Engineer: The target is a RelE family toxin of a type II toxin-antitoxin system, from an uncultured Campylobacter species.

Target sequence: MRWRTEYNEQVLKELARLDKVDAKMILSSIQEFADRFSPEYEKSLMASGKIKKLKSKRNLYRLRFRVFRVIYCKENEQLKILVIRIGHRKDVYENL

Starting nanobody: EVQLVESGGGLVQAGGSLRLSCVASGITSISPGMAWYRQPPGNERDWVATILRPVTVYADSVKGRFTVSRDNAKNTLYLQMNSLEPEDTATYYCWDYIRKIWGQGTLVTVSS

Predicted structure:
Amino acid sequence: MRWRTEYNEQVLKELARLDKVDAKMILSSIQEFADRFSPEYEKSLMASGKIKKLKSKRNLYRLRFRVFRVIYCKENEQLKILVIRIGHRKDVYENL
Amino acid sequence: EVQLVESGGGLVQAGGSLRLSCVASGITSISPGMAWYRQPPGNERDWVATILRPVTVYADSVKGRFTVSRDNAKNTLYLQMNSLEPEDTATYYCWDYIRKIWGQGTLVTVSS
């Protein structure tokens, strides 16, 4: 079964404020995840630590990419992207 | 009250081109985030492209052949389809990520 993406309005606004390269990378990465999505794929990513089911919130999951992470939920065979948190390159250097 | 209406579909030979339009009514502007989807006969809707101004992203199967654009003055989203293949045969829908509404679809048939 194919899972479609849906984006929370706040996520779309945040993506629209990013520079073009970052926004394109993030959108493409999320769509690639959605295209491959299956319960088996999700379980394998949970086993590797890339996905974690969040405590106290029903059906919320955190997916880690190399430079950002997303919080998503699953409804009616749709992946709803609720939050994106980006590891800013500036923040990385400031911590060194 | 808010409606999306696709048009521009039709029958075209392989290698041909079509331009689809998605016109929004009942609002002053189309949403910053819009997408094109398509539904091949007997299959589920597949993602084709997303535009989130100024960024566009495309499915691998249409990269280099399809281009999304928008005309804010006309509240219109376009899909330019070049080098059409029989596998592009589908009903094409536009999607508004914010309002969560679909258009009614326009049929594209690509003959060999």
């Amino acid at each position: 079964m194919r899972w479609r993406t849906e984006y929370n309005e706040q996520v779309l606004k945040e993506l629209a404020r990013l520079d073009k390269v970052d926004a394109k990378m993030i959108l493409s990465s999320i769509q690639e995840f959605a295209d491959r999505f299956s319960p088996e794929y999700e379980k394998s990513l949970m086993a590797s630590g890339k996905i974690k089911k969040l405590k106290s919130k029903r059906n919320l999951y955190r997916l880690r990419f190399r430079v950002f992470r997303v919080i998503y939920c699953k409804e009616n065979e749709q992946l709803k992207i609720l939050v994106i948190r980006i590891g800013h390159r500036k923040d990385v250097y400031e911590n060194l | 009250e808010v409606q999306l209406v696709e048009s521009g579909g039709g029958l075209v030979q392989a290698g041909g081109s079509l331009r689809l339009s998605c016109v929004a009514s009942g609002i002053t502007s189309i949403s910053p985030g819009m997408a094109w989807y398509r539904q091949p006969p007997g299959n589920e809707r597949d993602w084709v492209a997303t535009i989130l101004r100024p960024v566009t992203v495309y499915a691998d199967s249409v990269k280099g052949r399809f281009t999304v654009s928008r005309d804010n003055a006309k509240n219109t989203l376009y899909l330019q389809m070049n080098s059409l293949e029989p596998e592009d045969t589908a009903t094409y829908y536009c999607w508004d990520y914010i309002r969560k509404i679909w258009g009614q679809g326009t049929l594209v048939t690509v003959s060999s």

How does the binder sit?

Analyst: Every structure and binding outcome here is a computational prediction, not a measurement. Numbering runs sequentially along each chain, without an antibody scheme.

The binder's CDR2 lies against a helical surface: Leu52 on target Leu12 and Leu15, Val55 on Lys20, Ala23 and Lys24, and Val57 on Lys24 and Leu27. In CDR3, Tyr97 meets target Tyr7, Ile98 meets Glu9 and Leu12, and Lys100 forms a salt bridge with Glu6. From the framework, Tyr37 and Trp102 rest on target Arg4 and Trp47 on Gln31, while Glu44 and Asp46 engage the target's N-terminus.

Engineer: Call the best design so far the template. In the first round, is Y97Q an upgrade over it?

Analyst: No, it's a predicted downgrade. Glutamine in this CDR3 position still lies against target Tyr7, as tyrosine does, but a smaller, polar amide may be a poorer partner for that ring.

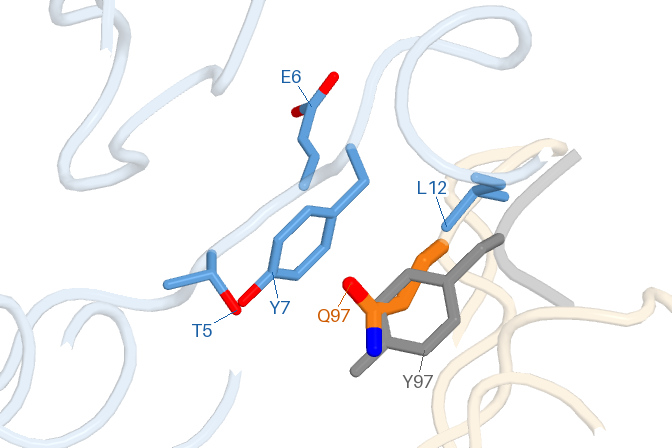
Y97Q beside target Thr5, Glu6, Tyr7 and Leu12, with the old side chain gray, the new one orange and target residues blue. Only one of the repeated predictions is pictured each time, with dashes for its possible hydrogen bonds; the description keeps to bonds found in a majority of the models.

Engineer: What does L52P do to the strength of the complex?

Analyst: It's predicted to weaken it greatly. Leu52 covers hydrophobic Leu12 and Leu15 on the target, and the variant has no reliable placement. Proline probably gives up that cover and may distort CDR2.

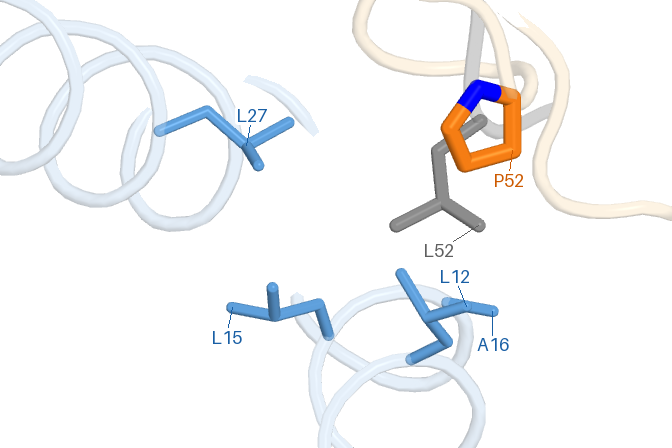
L52P, laid onto the template's pose, with target Leu12, Leu15, Ala16 and Leu27.

Engineer: How would you describe the impact of V55I+Y97R on binding?

Analyst: Strongly negative, by prediction. Val55 fits against target Lys20, Ala23 and Lys24, and Tyr97 against Tyr7. No trustworthy pose emerges, so I can't separate the added bulk in CDR2 from the new charge in CDR3.

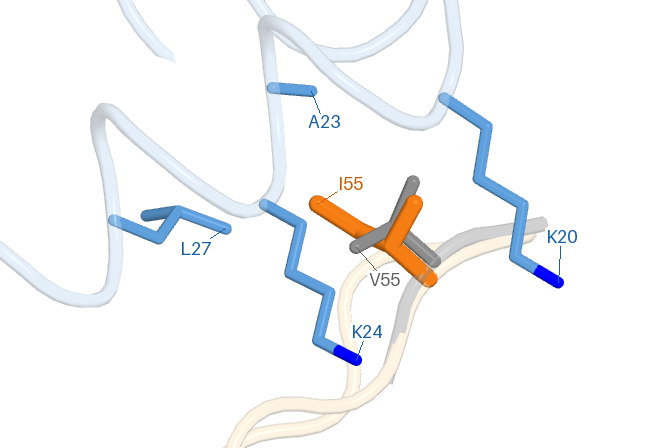
V55I with target Lys20, Ala23, Lys24 and Leu27.

Engineer: Can P32L+V57T out-bind the template?

Analyst: Yes, it's predicted to, and it becomes the template. In CDR1, Pro32 has no lasting contact, whereas leucine reaches target Leu12, Lys13 and Ala16. Thr57 keeps valine's contact with target Lys24 but loses Leu27. The added hydrophobic packing plausibly helps, though neither swap is tested alone.

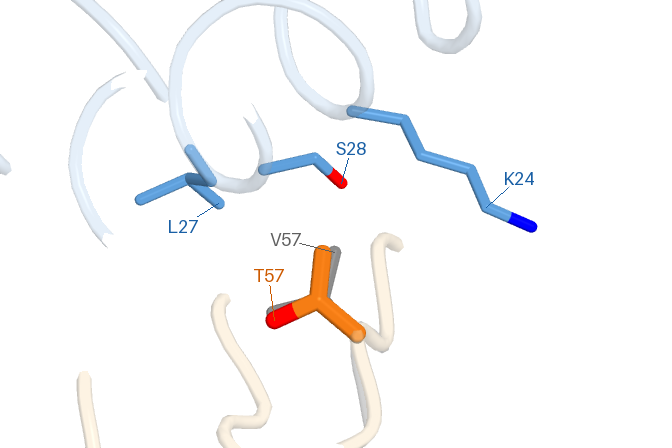
V57T with target Lys24, Leu27 and Ser28.

Engineer: Is Y97A tolerated without loss of affinity?

Analyst: No, computed affinity falls sharply. In this template Tyr97 touches both Tyr7 and Leu12 of the target. Alanine is probably too short to span them, and the variant can't be placed with confidence.

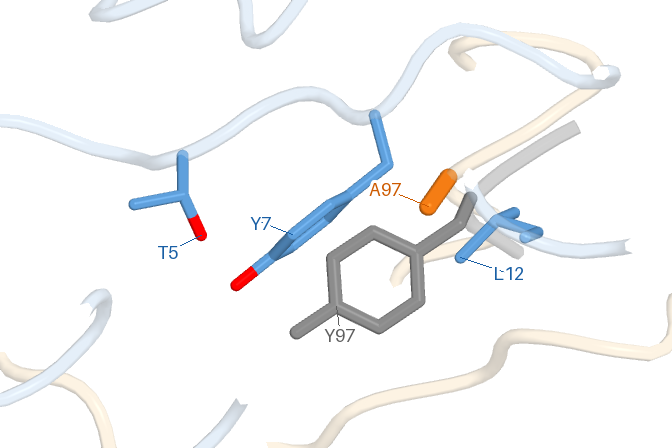
Y97A with target Thr5, Tyr7 and Leu12.

Engineer: Tell me whether V55P+K100M improves affinity.

Analyst: No, predicted affinity drops steeply, with no dependable pose. Methionine can't keep Lys100's salt bridge to target Glu6, and proline may bend CDR2 where Val55 meets target Lys20, Ala23 and Lys24. Either could be responsible.

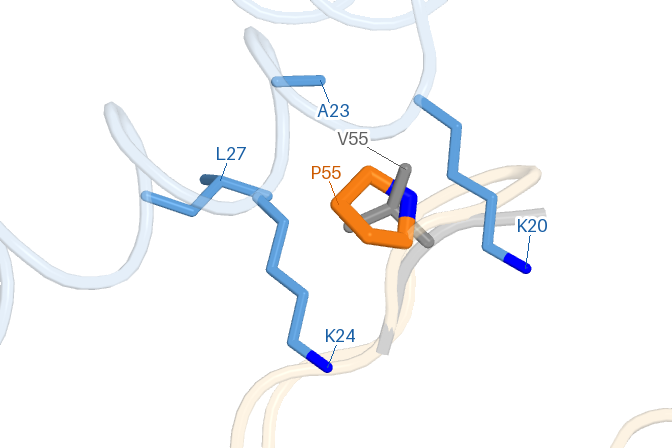
V55P, laid onto the template's pose, with target Lys20, Ala23, Lys24 and Leu27.

Engineer: Is T57A+I98T an upgrade for binding?

Analyst: No, it's a large predicted downgrade. In the template, Thr57 rests on target Lys24, and Ile98 on Glu9 and Leu12. The variant sits differently, with Ala57 only grazing target Tyr7 and Leu12, and Thr98 brushing Ala16. Trimming both side chains may remove packing that holds the original orientation.

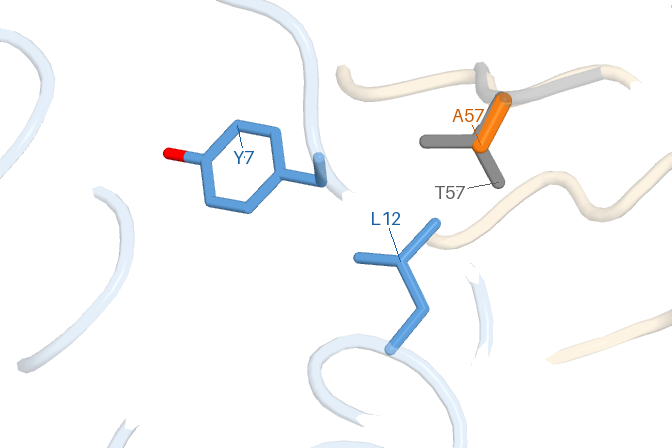
T57A with target Tyr7 and Leu12, the old binder laid onto the variant's pose.

Engineer: What does L52F do to the strength of the complex?

Analyst: It weakens the modelled complex severely. Leu52 now nestles among target Leu12, Leu15, Ala16 and Leu27, while phenylalanine yields no convincing pose. Since proline also fares badly, I infer that this patch needs a particular size and shape as well as hydrophobicity.

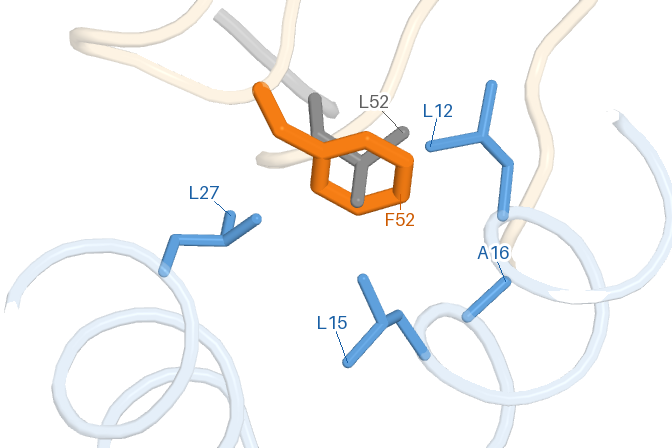
L52F with target Leu12, Leu15, Ala16 and Leu27.

Engineer: What is the impact of T56K+K100R on binding?

Analyst: Very negative, the predictions say. Position 56 in CDR2 only skims target Lys24, before and after. Arg100 keeps the salt bridge with target Glu6 but lies near the target's positive Lys80, and binder Leu52 loses target Ala16. Charge repulsion may contribute, though this round isolates neither swap.

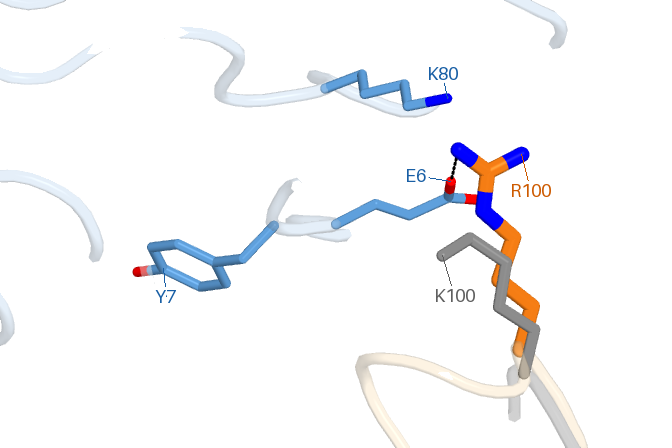
K100R with target Glu6, Tyr7 and Lys80.

Engineer: Can V55L out-bind the template?

Analyst: No, it's expected to fall far short. Leucine keeps target Ala23 and Lys24 but trades Lys20 for Leu27. That exchange hardly explains so large a loss, though compact valine may fit the helix better.

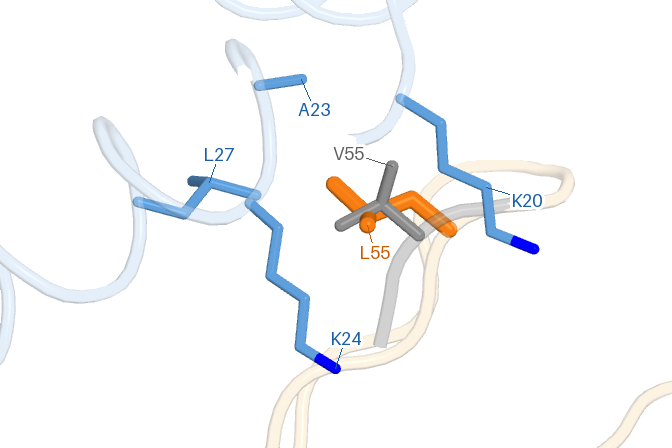
V55L with target Lys20, Ala23, Lys24 and Leu27.

Engineer: Is Y97M+K100H tolerated?

Analyst: No, much of the predicted affinity is lost. Tyr97's contacts with target Tyr7 and Leu12 and Lys100's bridge to Glu6 give way to an uncertain pose. Histidine is shorter than lysine and mostly neutral, so it probably pairs poorly with glutamate. Methionine's share can't be read from this round.

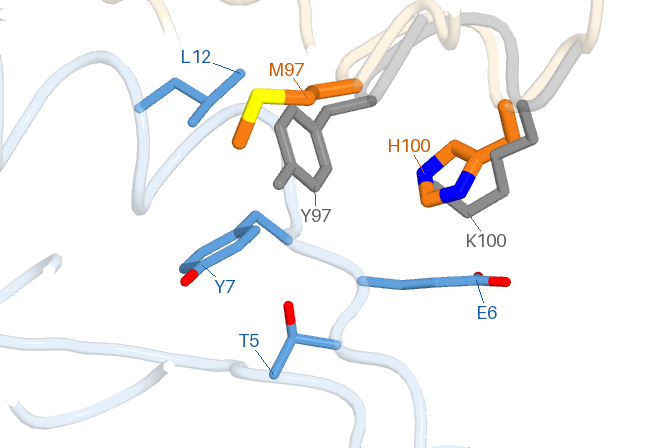
Y97M+K100H with target Thr5, Glu6, Tyr7 and Leu12.

Engineer: Does K100S alone improve affinity?

Analyst: No, computed affinity drops heavily, and no reliable pose is found. Serine has neither the reach to pack against target Glu6 nor the charge to pair with it. This suggests that losing Lys100 could by itself account for the earlier pairs containing methionine or histidine there.

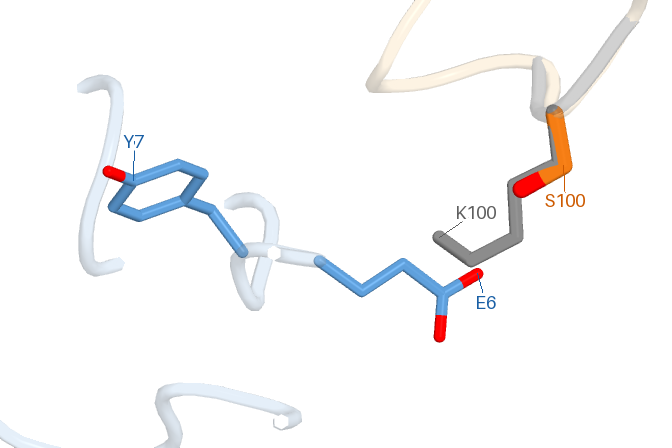
K100S, laid onto the template's pose, with target Glu6 and Tyr7.

Engineer: Is Y97F an upgrade over the template?

Analyst: No, it's a major predicted downgrade. Phenylalanine stays on target Tyr7 but leaves Leu12, while binder Leu32 loses target Lys13 and Leu52 loses Ala16. Removing just the hydroxyl seems to shift the packing, although the contacts show no hydrogen bond that would explain why.

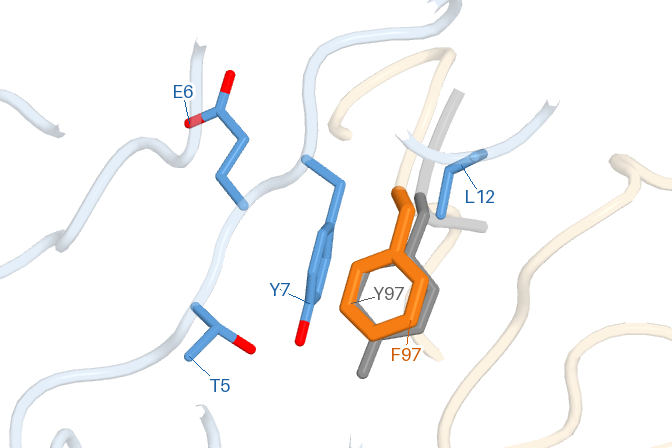
Y97F with target Thr5, Glu6, Tyr7 and Leu12.

Engineer: What does G33A+Y97M do to the strength of the complex?

Analyst: It's predicted to strengthen it, and both swaps enter the template. In CDR1, Gly33 has no stable contact, but alanine's methyl reaches target Leu12. Met97 keeps both Tyr7 and Leu12 of the target, so tyrosine isn't indispensable. Meanwhile binder Leu32 loses its packing on target Lys13 and Ala16, and Leu52 loses Leu12. Flexible methionine and the added methyl may fit better around Leu12, but neither earns the credit alone.

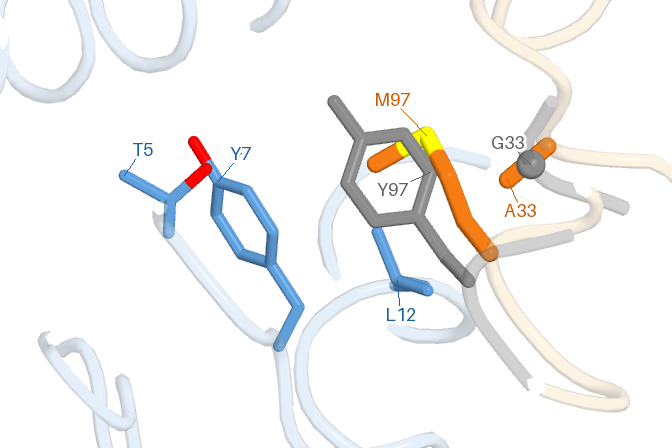
G33A+Y97M with target Thr5, Tyr7 and Leu12.

Engineer: How would you describe the impact of L32W+T57S?

Analyst: Strongly negative for predicted binding. In the template, Leu32 lightly brushes target Leu12 and Ala16, and Thr57 rests on Lys24. The variant adopts another pose, with Trp32 on target Ala16, Lys20 and Ala23, and Ser57 hydrogen-bonded to the backbone of target Tyr7. Tryptophan's bulk or the smaller residue at 57 may unsettle the original fit.

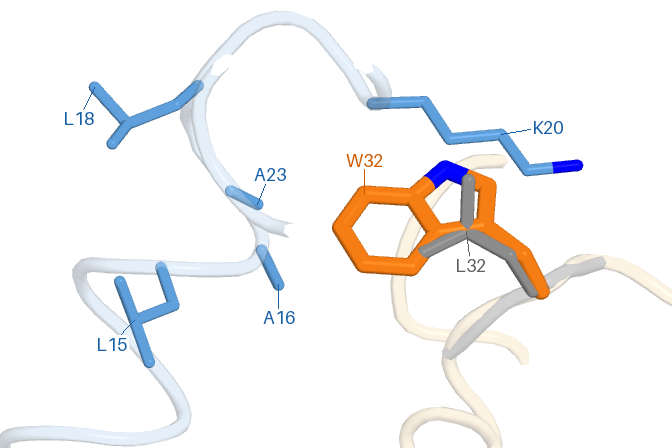
L32W with target Leu15, Ala16, Leu18, Lys20 and Ala23, the old binder laid onto the variant's pose.

Engineer: Can P54E out-bind the template?

Analyst: Yes, by prediction it can, and the swap is kept. Pro54 in CDR2 already lies against target Lys20. Glutamate preserves that contact and adds a salt bridge, the likely source of the gain.

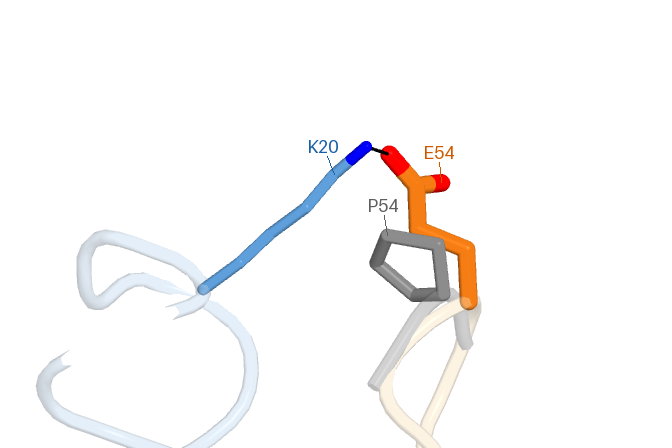
P54E with target Lys20.

Engineer: Which design is best overall?

Analyst: The one carrying P32L+G33A+P54E+V57T+Y97M. It's predicted to bind far better than the start, and its interface is modelled with confidence.

Final sequence: EVQLVESGGGLVQAGGSLRLSCVASGITSISLAMAWYRQPPGNERDWVATILREVTTYADSVKGRFTVSRDNAKNTLYLQMNSLEPEDTATYYCWDMIRKIWGQGTLVTVSS

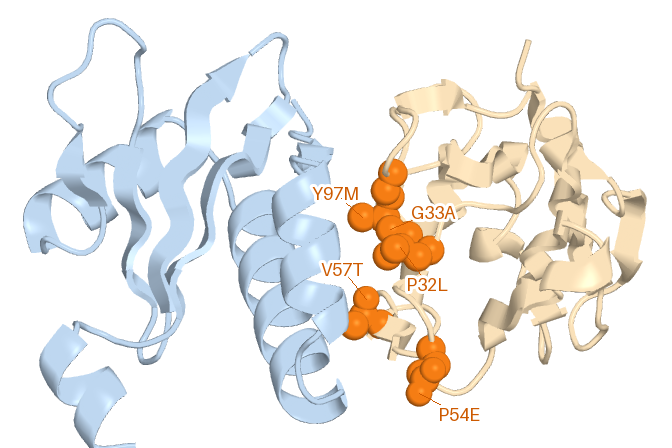
The whole final complex, with the target pale blue, the binder pale orange and side chains that differ from the start as orange spheres.

Engineer: What does this target want from a binder?

Analyst: The predictions favor closely fitted hydrophobic side chains flanked by complementary charges. On the helical surface, that means Leu52 against target Leu15, Ala16 and Leu27, and compact Val55 against Lys20, Ala23 and Lys24. Ala33 and Met97, favored as a pair, meet target Leu12, with Met97 also reaching Tyr7. Leu32 and Thr57 are likewise favored together, and Ile98 rests on target Glu9.

For charge, they favor Glu54 opposite target Lys20, and lysine at 100, which in the final design packs against target Glu6 and hydrogen-bonds to the backbone of Tyr7. The framework contacts persist but are untested: Glu44 and Asp46 at target Arg2, Tyr37 and Trp102 on Arg4, and Trp47 on Gln31.

The predictions disfavor proline or phenylalanine at binder position 52, leucine at 55, glutamine, alanine or phenylalanine at 97, and serine at 100. Other replacements for Lys100, tryptophan at 32 and smaller residues in place of Thr57 or Ile98 also look risky, though that evidence comes only from paired swaps.